Substitutions in a minibinder against a HicB family antitoxin

The target is a type II toxin-antitoxin system HicB family antitoxin from Thermoactinomycetaceae.

Target sequence: MMKNHYVYPVVFEQAKNNVSFYFPDFPGFVGTHETVAKGISAARDLLEEAILQYEAASKPLPSPSDPKSIKLYDPTDRIVFIDVWMPPDEKNNNE

Starting binder, a 90-residue miniprotein: SMTKEEKRRFAKRLLIWQNPIFAAALRELGRDPPFGDSGQPTEEEEEFVERFLESLDDDALERLAEMAINASSDMQEEQFNRFKSIIASQ

Every structure and outcome here was computed by prediction, and none was measured in an assay.

The first trial was R13Y. Arg13, in the binder's first helix, lay against the target's Glu13 and Tyr73 and formed salt bridges with Glu13 and Asp77. With the binder modified this way, predicted affinity fell sharply. The variant could not be placed reliably, probably because a neutral ring cannot stand in for a long, positive side chain among acidic residues.

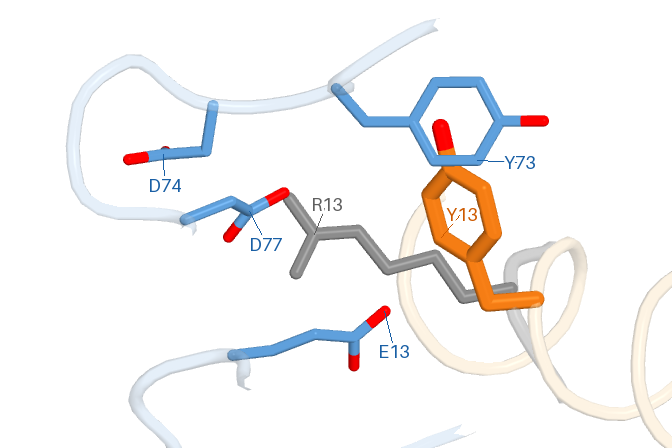
R13Y overlaid on the earlier pose near target Glu13, Tyr73 and Asp77, with the old side chain gray, the new one orange and target residues blue. These views use one predicted model apiece and draw its polar contacts as dashes; some don't hold up in repeat predictions, and the text doesn't count them.

Next came F10L, in the same helix, where Phe10 rested on the target's Ala15. As far as predicted binding went, it was very detrimental. No dependable binding mode emerged. Leucine is still hydrophobic, so the ring's size or flat face may have mattered.

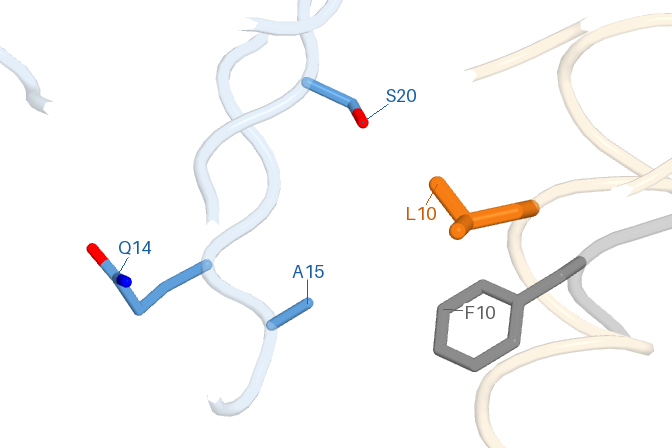
F10L beside target Gln14, Ala15 and Ser20.

Q18E changed a first-helix glutamine that sat against the target's Gly28. This binder was predicted to be a far weaker hit than the working design. Its placement was uncertain. Glutamate has nearly the same shape as glutamine, which suggests that charge was unwelcome here.

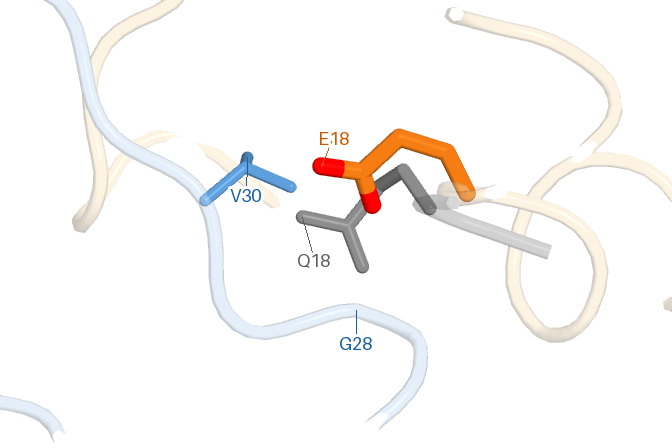
Q18E near target Gly28 and Val30.

N70A replaced an asparagine in the binder's third helix that had no consistent contact with the target. With it in place, predicted binding was weaker than for the working design. The complex became uncertain, and the contacts do not explain why.

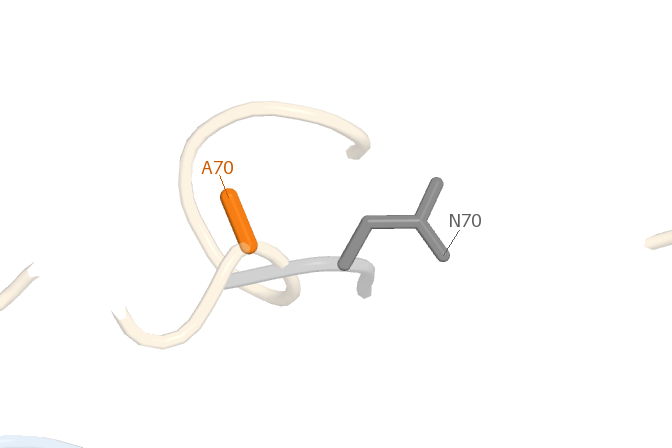
N70A, with no target residue close enough to draw.

R9Q altered the first-helix arginine that formed a salt bridge with the target's Asp74. The takeaway was that predicted binding deteriorated greatly. There was no reliable pose to inspect, but glutamine lacks the positive charge, and the design presumably depended on that ion pair at this stage.

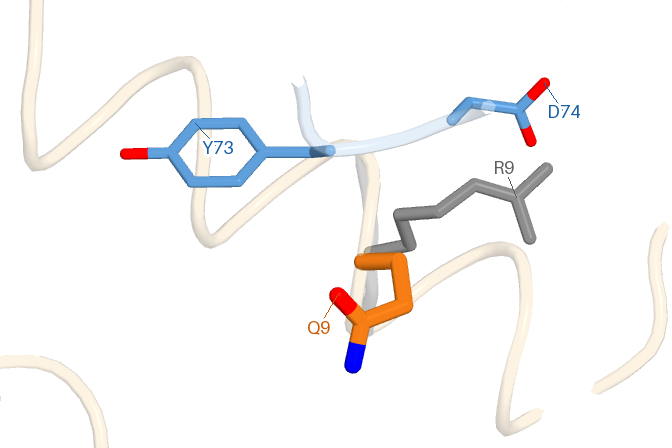
R9Q overlaid on the earlier pose near target Tyr73 and Asp74.

G39E fell in a binder loop, where Gly39 grazed the target's Pro24 and Pro27. The substitution lowered computed affinity steeply. The binder found no settled position. Glutamate may have crowded the prolines, or the loop may have needed glycine's backbone freedom.

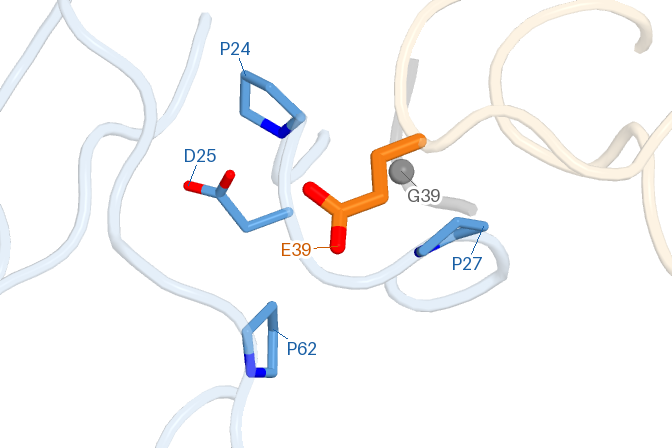
G39E near target Pro24, Asp25 and Pro27.

E66K reversed the charge of a third-helix residue with no lasting target contact. For predicted binding, this proved highly detrimental. The model gave no trustworthy arrangement, and no lost contact accounts for the result.

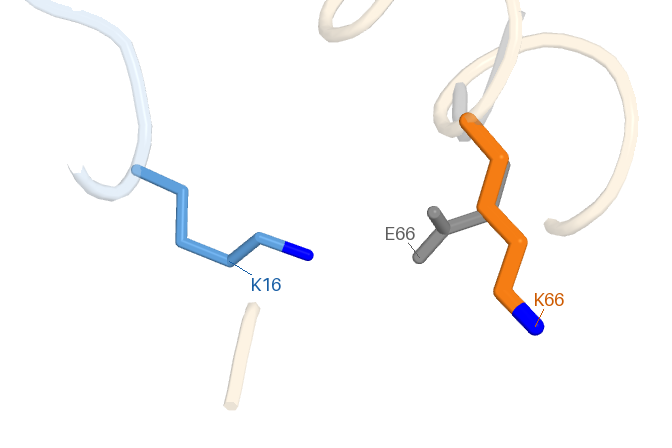
E66K overlaid on the earlier pose near target Lys16.

I69Q, also in the third helix, replaced an isoleucine that brushed the target's Asn18 and Thr32. The variant was a comparable hit to the working design in the prediction, and was not kept. Gln69 lightly touched those residues as well as Ala15 and Ser20. Such glancing contact apparently left little to choose between a hydrophobic and a polar side chain.

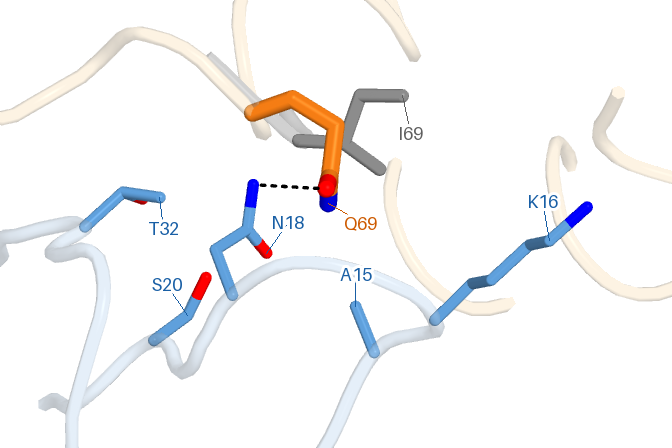
I69Q near target Ala15, Asn18, Ser20 and Thr32.

R9Y returned to the binder arginine paired with the target's Asp74. With tyrosine there, modelled binding was much weaker than for the working design. Again no credible complex formed. Two quite different neutral residues had now fared alike, pointing to the missing charge as the likely cause.

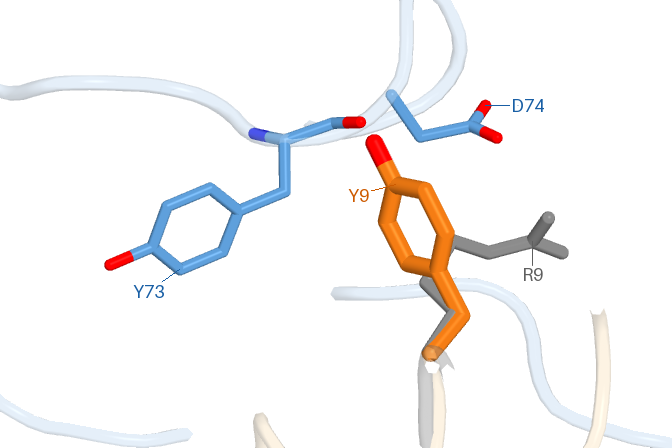
R9Y overlaid on the earlier pose near target Tyr73 and Asp74.

A68Y enlarged a third-helix alanine that only skimmed the target's Ser20 and Thr32. Predicted binding improved greatly, and this became the working design. Tyr68 packed against the target's Ser20 and Val30, hydrogen bonded to Glu13, and made a backbone hydrogen bond to Ser20. Binder Phe10 gained packing on target Glu13 and binder Gln18 on Val30, while Arg13 lost its bridge to Asp77. Tyrosine probably suited these target strands because its ring covered surface that alanine left open while its hydroxyl could reach a carboxylate.

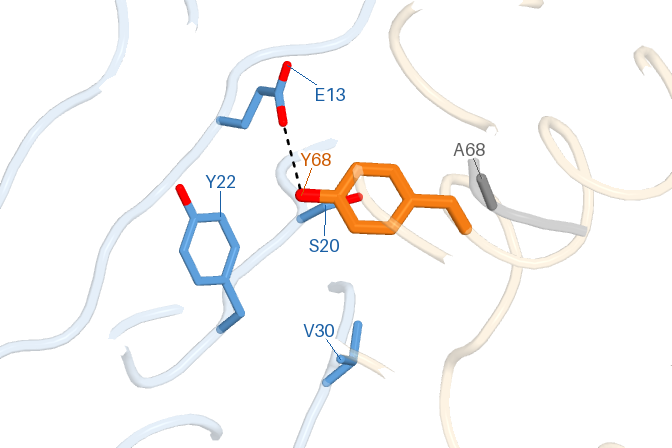
A68Y among target Glu13, Ser20, Tyr22 and Val30.

W17F was tried on that design. Trp17, in the first helix, lay on the target's Tyr22 and Pro24 and shared a backbone-to-backbone hydrogen bond with Gly28. With this modification, predicted affinity dropped a long way. The binder's position was unresolved. Phenylalanine keeps an aromatic face but has no ring nitrogen, so an entirely nonpolar ring may have been a poor match.

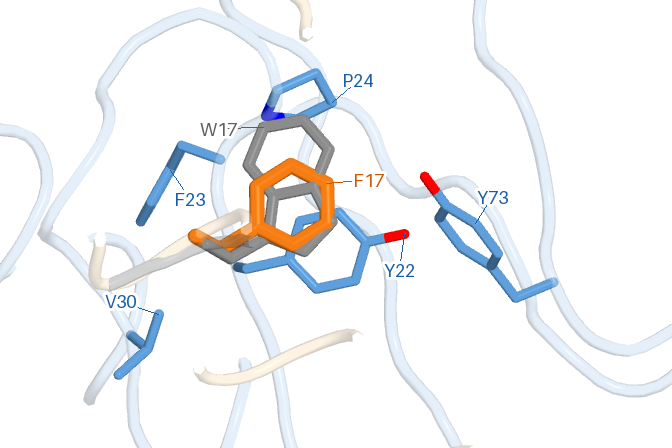
W17F near target Tyr22, Pro24 and Tyr73.

Q40N shortened a binder loop glutamine that, in the working design, hydrogen bonded to the backbone of the target's Ser69. It was detrimental to predicted binding. Asn40 held no consistent contact, although binder Tyr68 gained packing on target Glu13. The same amide on a chain one carbon shorter probably could not reach its partner.

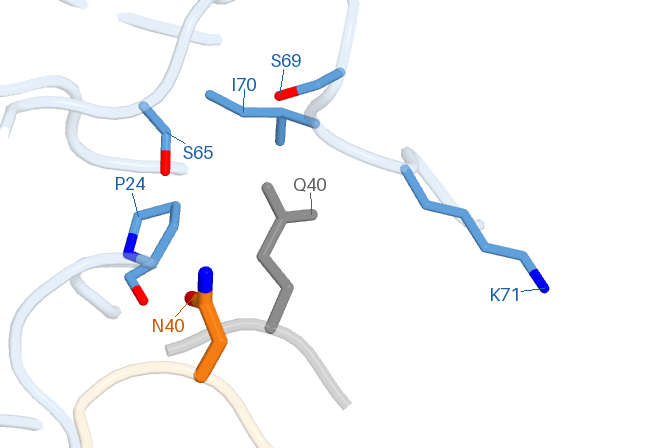
Q40N near target Ser65, Ser69 and Lys71.

Q76E changed a glutamine in the binder's fourth helix that just reached the target's Gly28. This binder came out as a much weaker predicted hit than the working design, with no well-defined pose. As with Q18E, an acid near Gly28 may have been the trouble, since glutamate cannot donate a hydrogen bond to a backbone carbonyl.

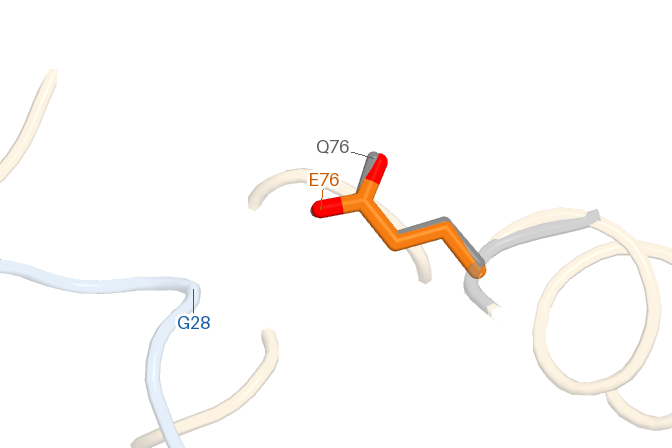
Q76E overlaid on the earlier pose near target Gly28.

Q18R revisited binder Gln18, which by then lay against both Gly28 and Val30 of the target. With arginine in place, predicted binding was far weaker than for the working design. The variant could not be positioned with confidence. Both charges had now done badly, suggesting that this small, largely nonpolar patch preferred a neutral neighbor.

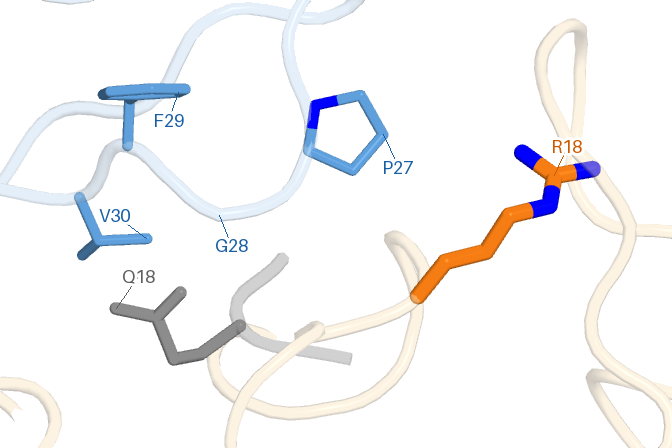
Q18R overlaid on the earlier pose near target Gly28, Phe29 and Val30.

P20V replaced the first-helix proline that nestled against the target's Pro27 and Gly28. Here computed binding deteriorated severely. No clear complex was obtained. Valine is similar in size, so the cause may have been the loss of proline's ring and the backbone shape it imposes.

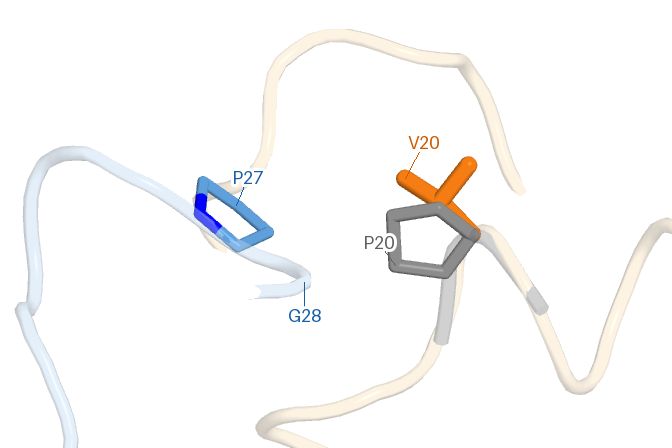
P20V overlaid on the earlier pose near target Pro27 and Gly28.

W17H went back to the binder tryptophan that covered the target's Tyr22 and Pro24 and bonded through its backbone to Gly28. The substitution raised predicted affinity and was carried forward with A68Y. His17 kept the Tyr22 packing and the Gly28 bond and gave up Pro24, but now packed against and hydrogen bonded to target Glu13. Given the phenylalanine result, a smaller ring alone was unlikely to be the reason; a polar ring able to engage Glu13 fits better.

The neighboring contacts shifted too. Binder Glu6 formed a salt bridge with target Lys16, and binder Phe10 traded Glu13 for Lys16. Binder Arg13 lost its bridge to Glu13 but bonded to the target's Gln14 backbone. The bridge from binder Arg9 to Asp74 also disappeared, so it seemed dispensable in this arrangement.

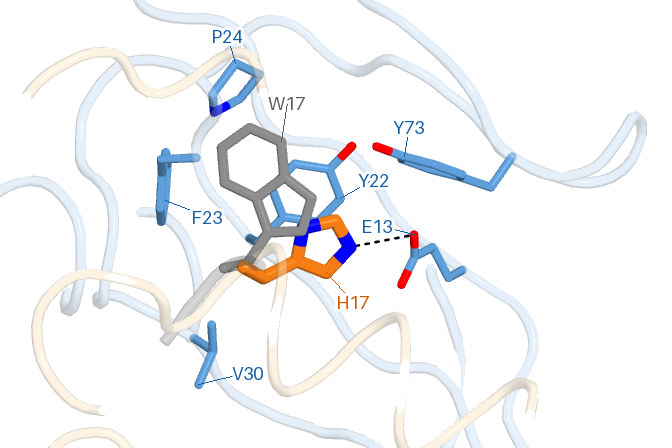
W17H among target Glu13, Tyr22, Pro24 and Tyr73.

M2E altered the loop at the binder's N-terminus, where Met2 made slight contact with the target's Lys16. As far as modelled binding went, it was detrimental. Glu2 packed on Lys16 and binder Arg13 regained its bridge to Glu13, but the Glu6 bridge to Lys16 was lost, as was a backbone hydrogen bond from binder Ile69 to target Asn18. The new acid may have competed with Glu6 for the lysine without supplying a salt bridge of its own.

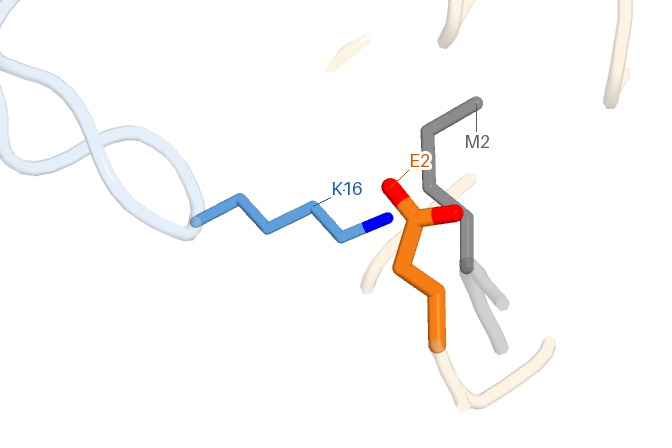
M2E beside target Lys16.

N19K changed a first-helix asparagine at the edge of the target's Pro27. This binder was a stronger predicted hit than the working design and replaced it. Lys19 itself made no persistent target contact. Elsewhere, binder Gln40 regained its hydrogen bond to the Ser69 backbone and binder Gln76 bonded to the Gly28 backbone, while binder Glu46 lost its packing on target Tyr73. The benefit was probably indirect, and the contacts do not reveal how lysine produced it.

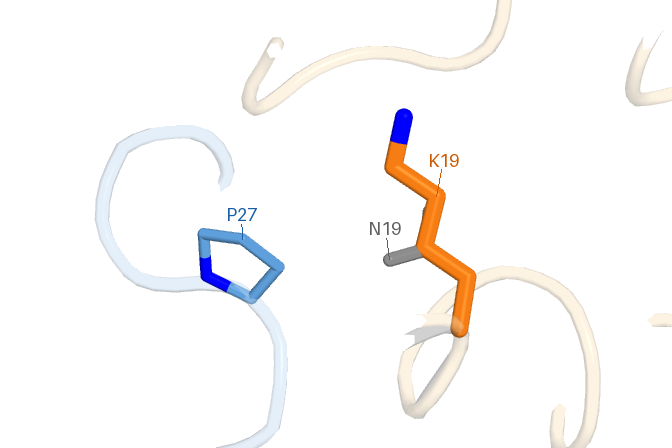
N19K near target Pro27.

The best design overall carried A68Y, W17H and N19K. It was predicted to bind far better than the starting binder, and its interface was modelled with confidence.

Final sequence: SMTKEEKRRFAKRLLIHQKPIFAAALRELGRDPPFGDSGQPTEEEEEFVERFLESLDDDALERLAEMYINASSDMQEEQFNRFKSIIASQ

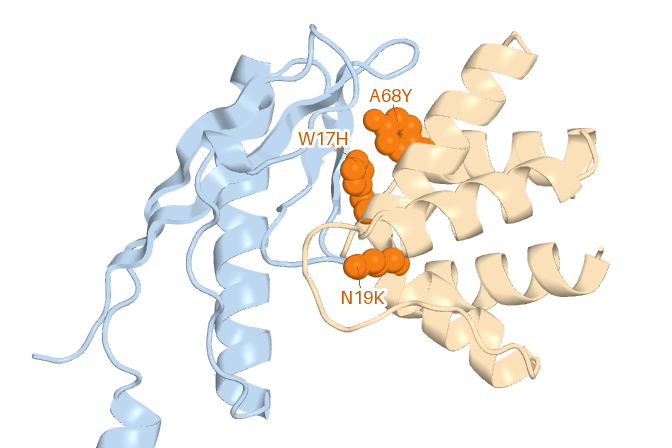
The whole final complex, with the target pale blue, the binder pale orange and the side chains that differ from the start as orange spheres.

The predictions favored a binder that covers the target strands around Glu13, Ser20 and Tyr22 with rings that can also hydrogen bond. Tyrosine at binder position 68 gave the largest predicted gain, histidine at 17 added to it, and both bonded to target Glu13. Along the first helix, the preferred residues were phenylalanine at 10 against target Ala15 and Lys16, arginine at 13 beside Glu13 and Gln14, neutral glutamine at 18 against Val30, and proline at 20 against Pro27. Lysine at 19 helped without a steady contact.

Around that core, the favored design reached target backbone with full-length glutamines, from binder position 40 to Ser69 and Lys71 and from 76 to Gly28. It also paired binder Glu6 with target Lys16 and binder Glu46 with Lys71, and placed binder Ser73 against Val30 and Leu46, though those three positions were never varied.

The predictions argued against either charge at binder position 18, glutamate at 2, 39 or 76, phenylalanine at 17 and a shorter amide at 40. They also disfavored neutralizing Arg9 while it was paired with target Asp74. Position 69 tolerated a polar replacement, but the results at Glu66 and Asn70 warn against assuming that a binder residue is free to change just because it makes no steady contact with the target.